Biochemist: The target is a DUF5666 domain-containing protein from Nitrospirota, possibly just one domain of it, and the binder is a nanobody.

Target: MVRTKCGNISRMIMAGIILAGMSAAAYGGTVSAVQIAQRLDKTKHTTAEIKSFLKGLKGQQVQADGRVNDVRIGKKNAKVVVLVKVPERSQEFVVDVQMETNAAEKFRKDERVACTGEFVRHNNFTLNGVVIKGSCKK

Starting nanobody: QVQLQESGGGLVQAGGSLRLSCVASGRRVRLHIMVWFRQAPGKERKFVAAIYSDILNYAESVKGRFTISRDNAKNTVHLQMNSLKPEDTAVYYCHSENDLEDEHYWGKGTQVTVSS

Computed backbone of the complex, before any changes:
Amino acid sequence: MVRTKCGNISRMIMAGIILAGMSAAAYGGTVSAVQIAQRLDKTKHTTAEIKSFLKGLKGQQVQADGRVNDVRIGKKNAKVVVLVKVPERSQEFVVDVQMETNAAEKFRKDERVACTGEFVRHNNFTLNGVVIKGSCKK
Amino acid sequence: QVQLQESGGGLVQAGGSLRLSCVASGRRVRLHIMVWFRQAPGKERKFVAAIYSDILNYAESVKGRFTISRDNAKNTVHLQMNSLKPEDTAVYYCHSENDLEDEHYWGKGTQVTVSS
């Protein structure tokens, strides 16, 4: 039981947000890439809300349905780059699905895939998406 | 091992246009994420636009005015800048990255100055 003392209203508010705000963590389910993209929308959420949401994604499973844009092969691992359509937006949300090279090699550009994996990080600046570590099915 | 050279900067009146180019040499950057950043005097370097394959991303402040594109045959990335504003005045830097290979390269920058 973590004890929170009075006189630190900011800590109480942040703790309340963390405990109450993460539906996937609270319910044991997965968070969809669409939900992530919507929660990262800076026109609808404050910087503090977005930061709190991203902190709560650590260790969570993410589900992403989309199309393969590319398969990137590196020395140690590979990524399947998946584009996810977000309602009311023209720009697709990018999900990099990190996996073993032999698994990634079976995917081709423009295939429809359903992917799941553990949240790794947000790509804030360059491709505006997330990295997950997991797998995809055709 | 990759050298990046920006060009196309200069002085332009508000409402005008400029086209920046970034030529890579040393190796092919087709599989890299190519990024434009800009830095106004006394400020931190800020993201402008990125391209990988047909995936495009823009800072909100430049959407609809700037277009990033690439020419893989010439190992070159472009930034078409239209409807320029004085707020766009900055040094523009080209950046090339491939995080699967832990590769990151920067150009030396090109000055863009937009007068009122």

Where is the site?

Structural biologist: It spans strands bearing the target's Asn69, Asp70, Arg72 and Lys79, and neighbouring loops, including Phe125 to Leu127. Numbering is sequential along each chain, not by an antibody scheme. The structures and binding effects, however plausible, are all computed rather than measured.

Biochemist: What does L56T+E97W mean for binding?

Structural biologist: Stronger predicted binding, so this becomes the template, the best design so far, on which we build. In CDR2, Thr56 keeps leucine's backbone hydrogen bond to target Gln91. In CDR3, Glu97 grazes target Thr126, whereas Trp97 grazes Asn123. Binder Leu31 and Tyr52 gain hydrogen bonds to target Arg72, and Tyr52 trades target Asp70 for Asp96. Neither mutation's own contacts explain the gain.

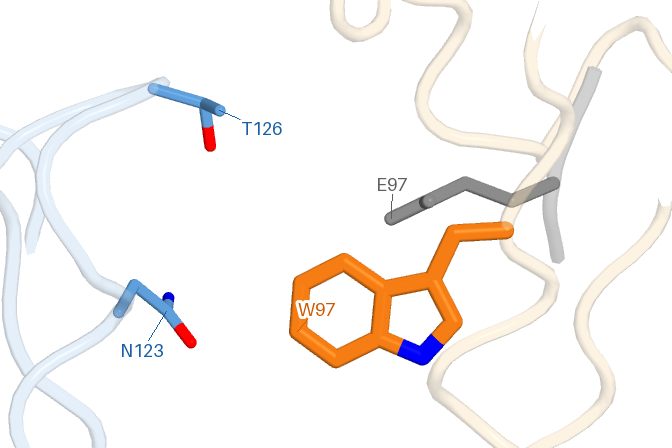
E97W near target Asn123 and Thr126, with the old side chain gray, the new one orange and target residues blue. These views use one predicted model apiece and draw its polar contacts as dashes; the text goes by what most predictions agree on, which may be fewer bonds.

Biochemist: Does S53K+N57V help, hurt or do neither?

Structural biologist: It is predicted to hurt badly, leaving no reliable pose. In the template's CDR2, Ser53 hydrogen-bonds to target Asn69, and Asn57 to the backbone of target Thr126. Lysine is much longer than serine, and valine's side chain cannot hydrogen-bond, so either could be responsible.

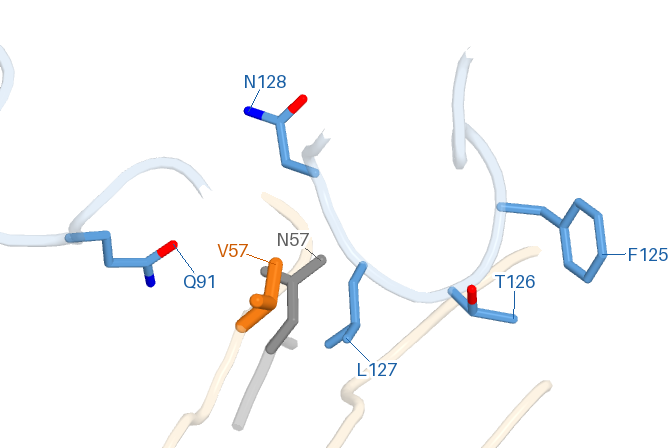
N57V with target Gln91 and Phe125 to Asn128.

Biochemist: Does L100F make a weaker binder?

Structural biologist: No, a stronger one in the model, and it joins the template. This CDR3 leucine lies against target Arg72, Asn77 and Lys79; phenylalanine covers Arg72, Gly74, Ala78 and Lys79. A broad ring probably suits the loop and the long stems of those basic side chains. Binder Phe37 also gains packing against target Phe125.

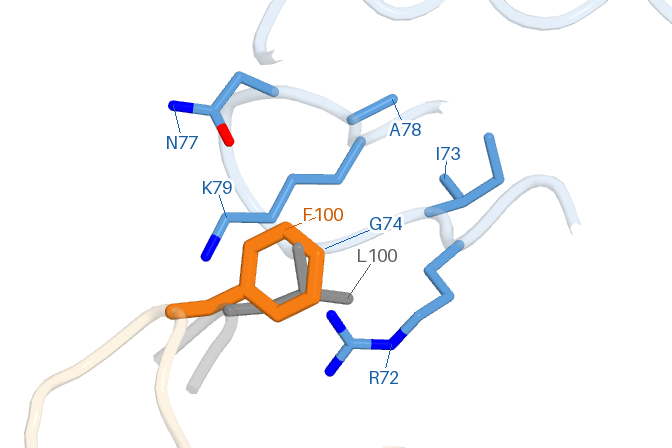
L100F with target Arg72 to Gly74 and Asn77 to Lys79.

Biochemist: Explain what Y52R+N57Y does.

Structural biologist: It severely impairs predicted binding. Binder Tyr52 hydrogen-bonds to target Arg72 and Asp96 and touches Val81, Val94 and Leu127. Arginine forms a salt bridge with Asp96, but loses much of that packing and brings positive charge near Arg72. Binder Tyr57 trades the hydrogen bond to target Thr126 for packing on Gln91, Val94 and Leu127.

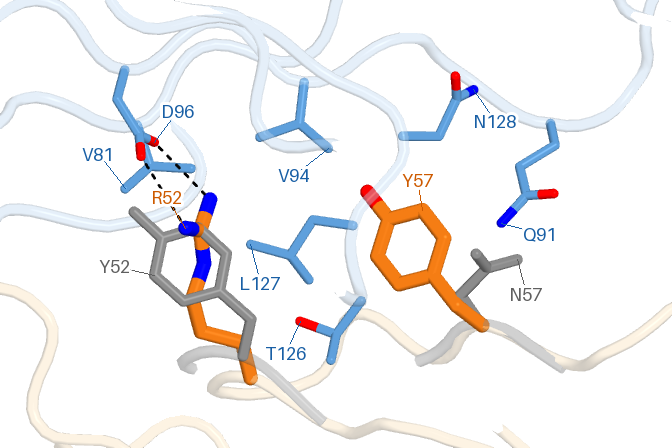
Y52R+N57Y with target residues including Val94, Asp96 and Leu127.

Biochemist: How would binding shift with V35I+F100K?

Structural biologist: It is expected to weaken sharply. In CDR1, Val35 rests on target Thr126, and isoleucine rests on Phe125 instead. Binder Lys100 only brushes target Gly74 and Asn77. Swapping a well-packed ring for positive charge in a basic patch is the likelier cause, though the pairing leaves that open.

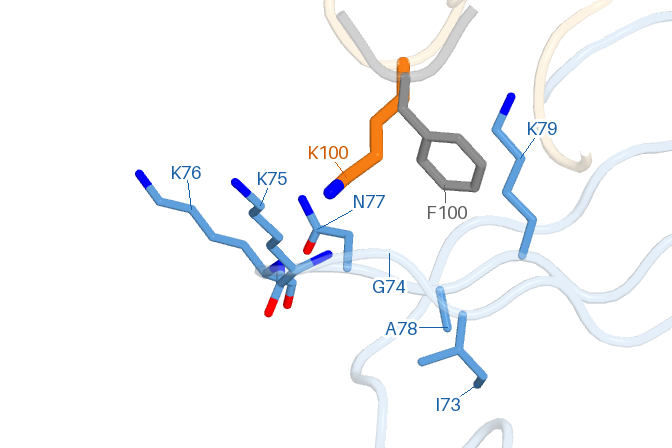
F100K with target Ile73 to Lys79.

Biochemist: Sum up the effect of D54N+D99E.

Structural biologist: Greatly reduced predicted binding. In CDR2, Asp54 hydrogen-bonds to target Asn69 and pairs with Lys109, while neutral asparagine holds no lasting contact. In CDR3, Glu99 keeps aspartate's salt bridges to target Arg72 and Lys79, and its backbone hydrogen bond to Arg121 gives way to a salt bridge. Either mutation may contribute.

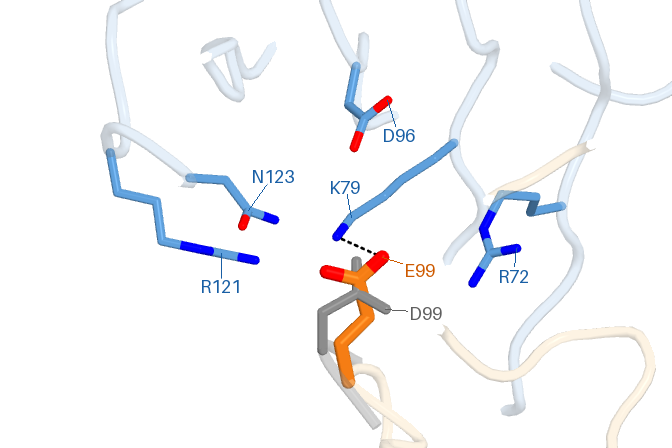
D99E with target Arg72, Lys79, Asp96, Arg121 and Asn123.

Biochemist: How do you rate S53F+N57S?

Structural biologist: Very harmful in the prediction, with no dependable pose. Binder Ser53 now sits against target Asp70 and hydrogen-bonds to it. Phenylalanine adds bulk and removes the hydroxyl, while Ser57 may be too short to reach the target's Thr126 backbone.

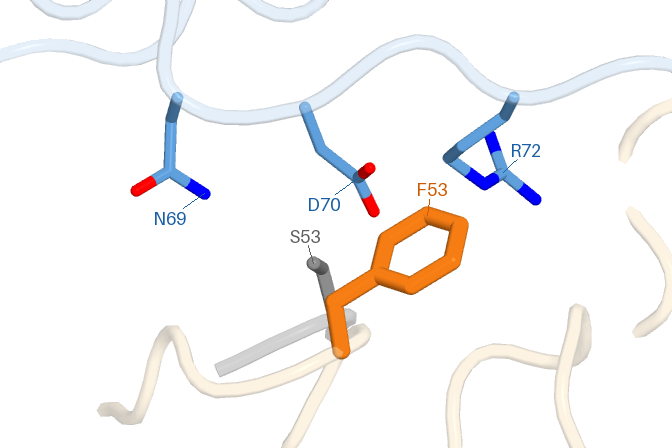
S53F laid onto the template's pose, with target Asn69, Asp70 and Arg72.

Biochemist: Does S53N+D54E weaken binding?

Structural biologist: Yes, predicted binding is much weaker. Binder Asn53 preserves serine's contacts with target Asp70. Binder Glu54 keeps the salt bridge to target Lys109 but loses the hydrogen bond to Asn69. Both side chains grow, so this stretch of CDR2 may need short ones.

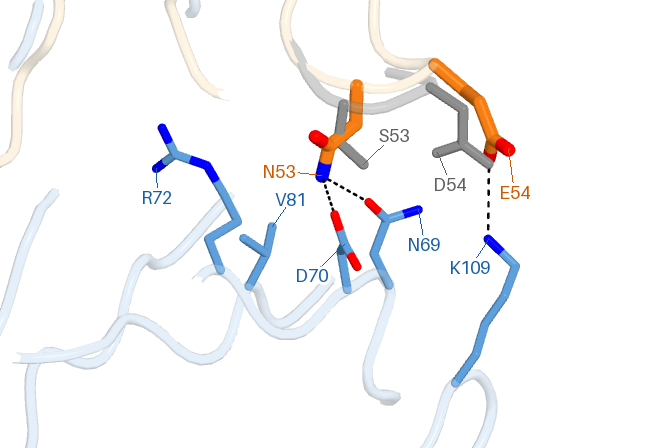
S53N+D54E with target residues including Asn69, Asp70 and Lys109.

Biochemist: What does D99K+E101Y do?

Structural biologist: It drastically impairs modelled binding, and no trustworthy pose emerges. Binder Glu101 only skims target Lys75, but binder Asp99 pairs with target Arg72 and Lys79. Reversing that charge probably turns attraction into repulsion, although tyrosine's share is unknown.

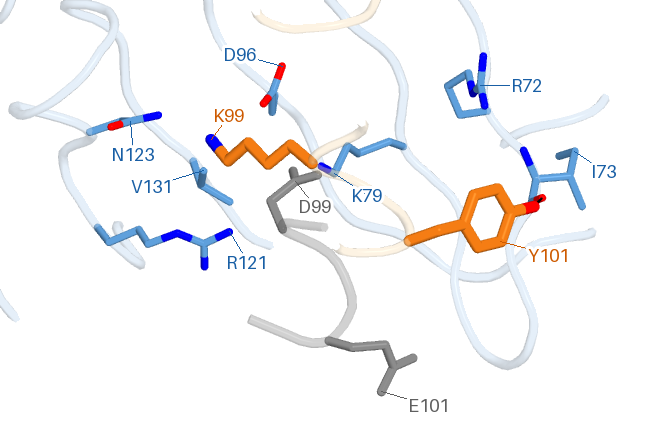
D99K+E101Y with target residues including Arg72, Lys79 and Arg121.

Biochemist: Which way would I33L+D54E move binding?

Structural biologist: It would likely weaken. In CDR1, Ile33 grazes target Thr126, whereas leucine settles against Leu127. Binder Glu54 again keeps target Lys109 and loses Asn69. That recurring loss suggests aspartate's length matters, though D54E is not isolated.

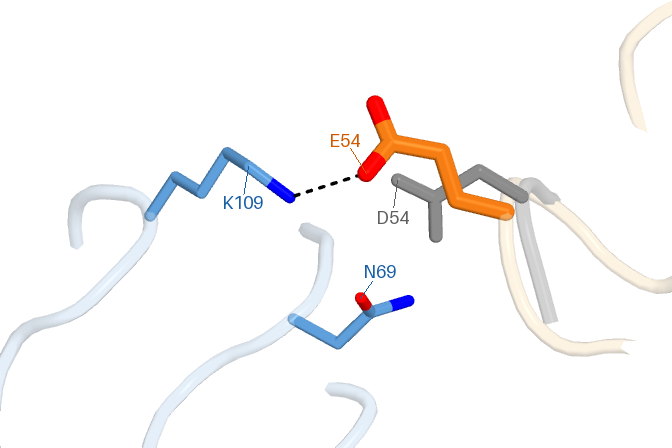
D54E with target Asn69 and Lys109.

Biochemist: What is the consequence of S53K alone?

Structural biologist: Predicted binding falls steeply. Lysine replaces serine's hydrogen bond to target Asp70 with a salt bridge, but neighbouring binder Tyr52 loses target Val81 and Asp96. The longer side chain may displace CDR2, costing more than the charge pair returns.

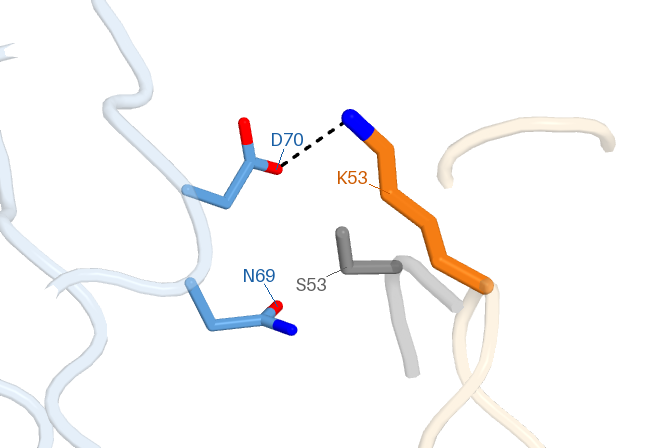
S53K with target Asn69 and Asp70.

Biochemist: Is L31F+N57D helpful, harmful or neutral?

Structural biologist: About neutral in the prediction, so the template stays. In CDR1, Phe31 keeps leucine's backbone hydrogen bond to target Arg72 and adds packing on Arg72 and Ile73. Binder Asp57 loses the hydrogen bond to target Thr126 and leans on Leu127. The effects may cancel, or both may be small.

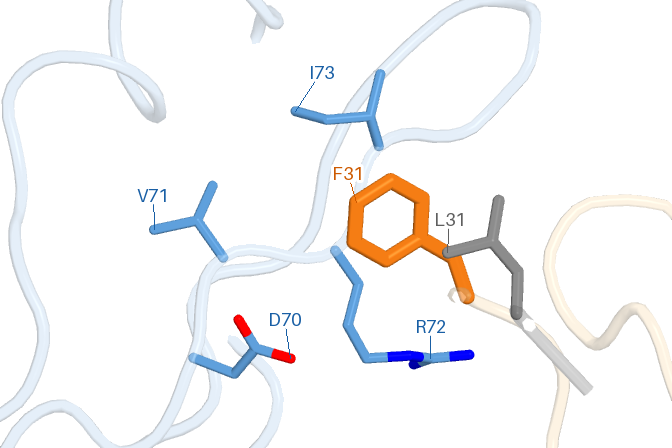
L31F with target Asp70 to Ile73.

Biochemist: Does L31E make the binder weaker?

Structural biologist: No, predicted binding is essentially unchanged, and the template keeps leucine. The backbone hydrogen bond to target Arg72 persists, but glutamate forms no salt bridge. A backbone contact can survive very different side chains, which may explain the tolerance.

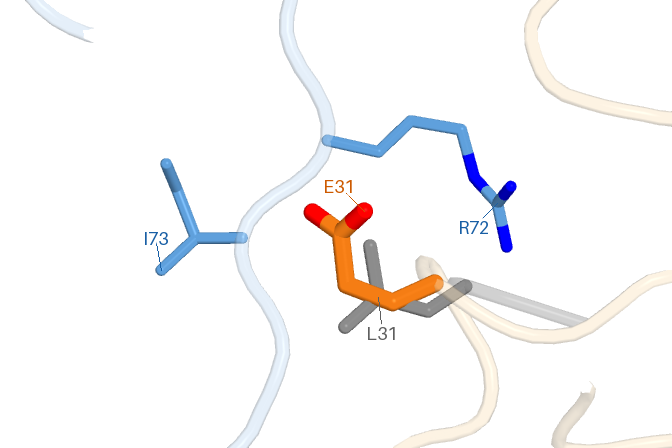
L31E with target Arg72 and Ile73.

Biochemist: Explain the effect of D99E alone.

Structural biologist: It heavily impairs predicted binding. Glutamate keeps the salt bridge to target Lys79 but loses Arg72, as does the hydrogen bond from binder Tyr52. Since the earlier D99E pair retains the Arg72 salt bridge and also fares badly, the broader problem may be fitting a longer acid here.

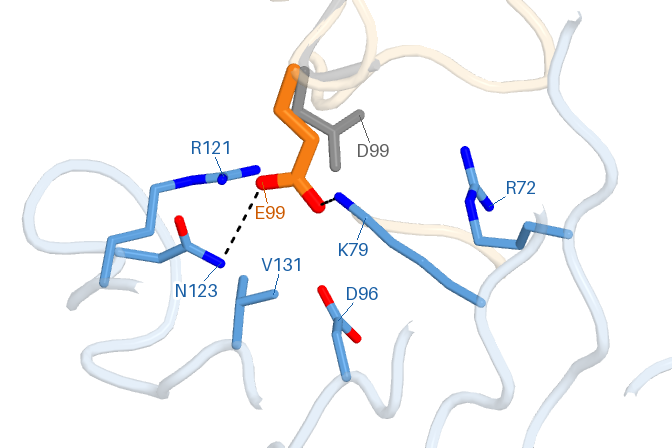
D99E with target residues including Arg72, Lys79 and Asp96.

Biochemist: How would binding shift with Y52R alone?

Structural biologist: It would probably weaken, though less than with N57Y alongside. Arginine again pairs with target Asp96, but gives up tyrosine's packing on Val81, Val94 and Leu127. Its positive charge next to target Arg72 plausibly counts against it too.

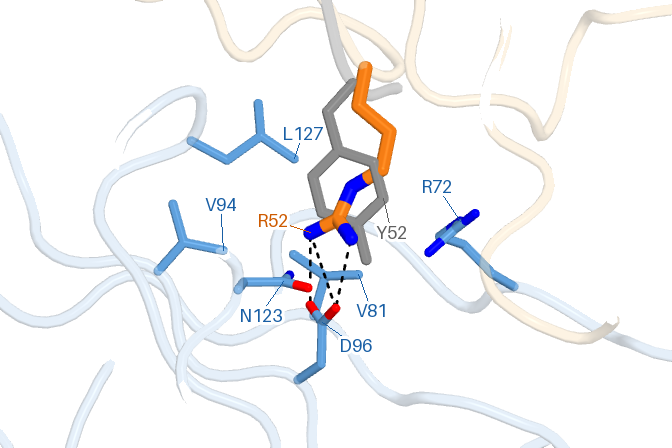
Y52R with target residues including Arg72, Val81, Asp96 and Leu127.

Biochemist: Summarise V35K for me.

Structural biologist: Predicted binding is about the same, so the mutation is not kept. Lysine only brushes target Thr126, where valine packs, and binder Phe37 loses target Phe125. Binder Leu31 and Asn57 gain packing on target Arg72 and Thr126 respectively, perhaps compensating.

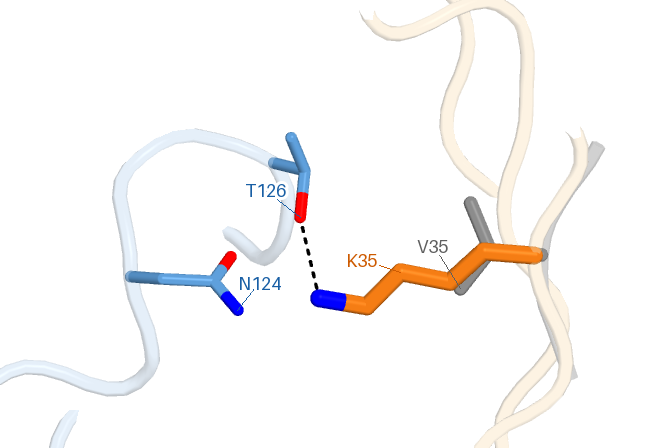
V35K with target Asn124 and Thr126.

Biochemist: How do you rate L31D+Y52I?

Structural biologist: It is predicted to help greatly and becomes the template. Binder Asp31 keeps the backbone hydrogen bond to target Arg72, packs against Arg72 and Ile73, and hydrogen-bonds to Ile73's backbone. Binder Ile52 retains packing on target Arg72 and Leu127, without tyrosine's hydrogen bonds. Binder Arg30 gains a salt bridge with target Asp70, and binder Phe100 reaches target Ile73 and Asn77. A smaller, uncharged residue at 52 may let the loops settle closer, but this step cannot separate the two mutations.

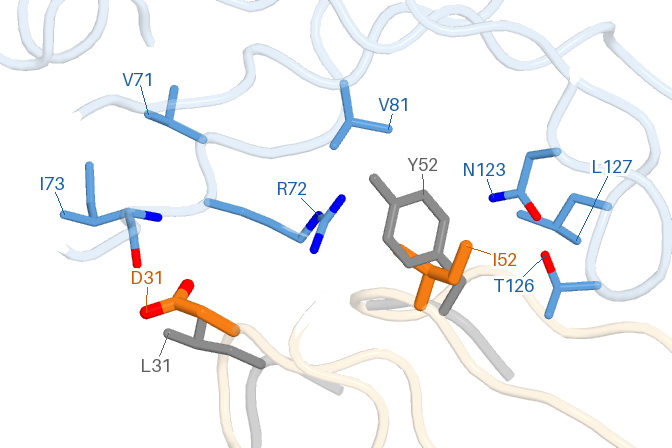
L31D+Y52I with target residues including Arg72, Ile73 and Leu127.

Biochemist: Which design is best overall?

Structural biologist: The one carrying L31D+Y52I+L56T+E97W+L100F, with a confidently modelled interface and far better predicted binding than the start.

Final nanobody: QVQLQESGGGLVQAGGSLRLSCVASGRRVRDHIMVWFRQAPGKERKFVAAIISDITNYAESVKGRFTISRDNAKNTVHLQMNSLKPEDTAVYYCHSWNDFEDEHYWGKGTQVTVSS

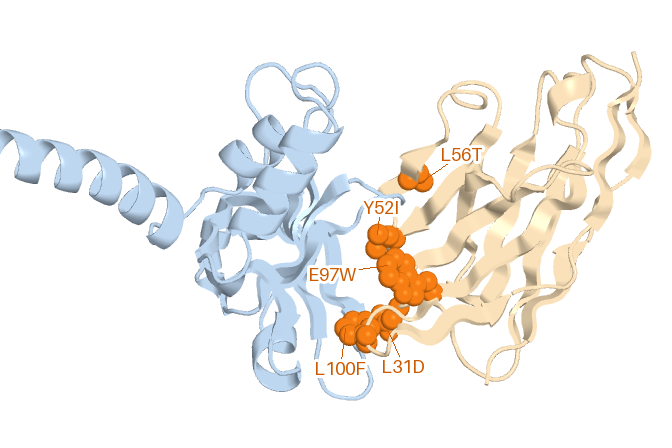
The final complex, target pale blue and binder pale orange, with side chains that differ from the start as orange spheres.

Biochemist: So what does this target want from a binder?

Structural biologist: Around target Arg72 and Lys79, the predictions favor a short acid at binder position 99 and an aromatic ring at 100. They also favor Asp31, against the target's Arg72 and Ile73, together with compact, hydrophobic Ile52.

In CDR2, they favor keeping small Ser53 against target Asp70, and Asp54 for target Asn69 and Lys109. Binder Ile55 supplies packing on target Leu83 and Val94, framework Phe37 and Phe47 meet target Phe125, and binder Asn57 hydrogen-bonds to the target's Thr126 backbone. Binder position 35 seems more forgiving.

They disfavor arginine at binder position 52, lysine at 53 and glutamate at 99. On the less certain evidence of paired mutations, also avoid lysine at 99 or 100 and replacing Asp54. At this site, a new salt bridge does not make up for a side chain that fits poorly in the model.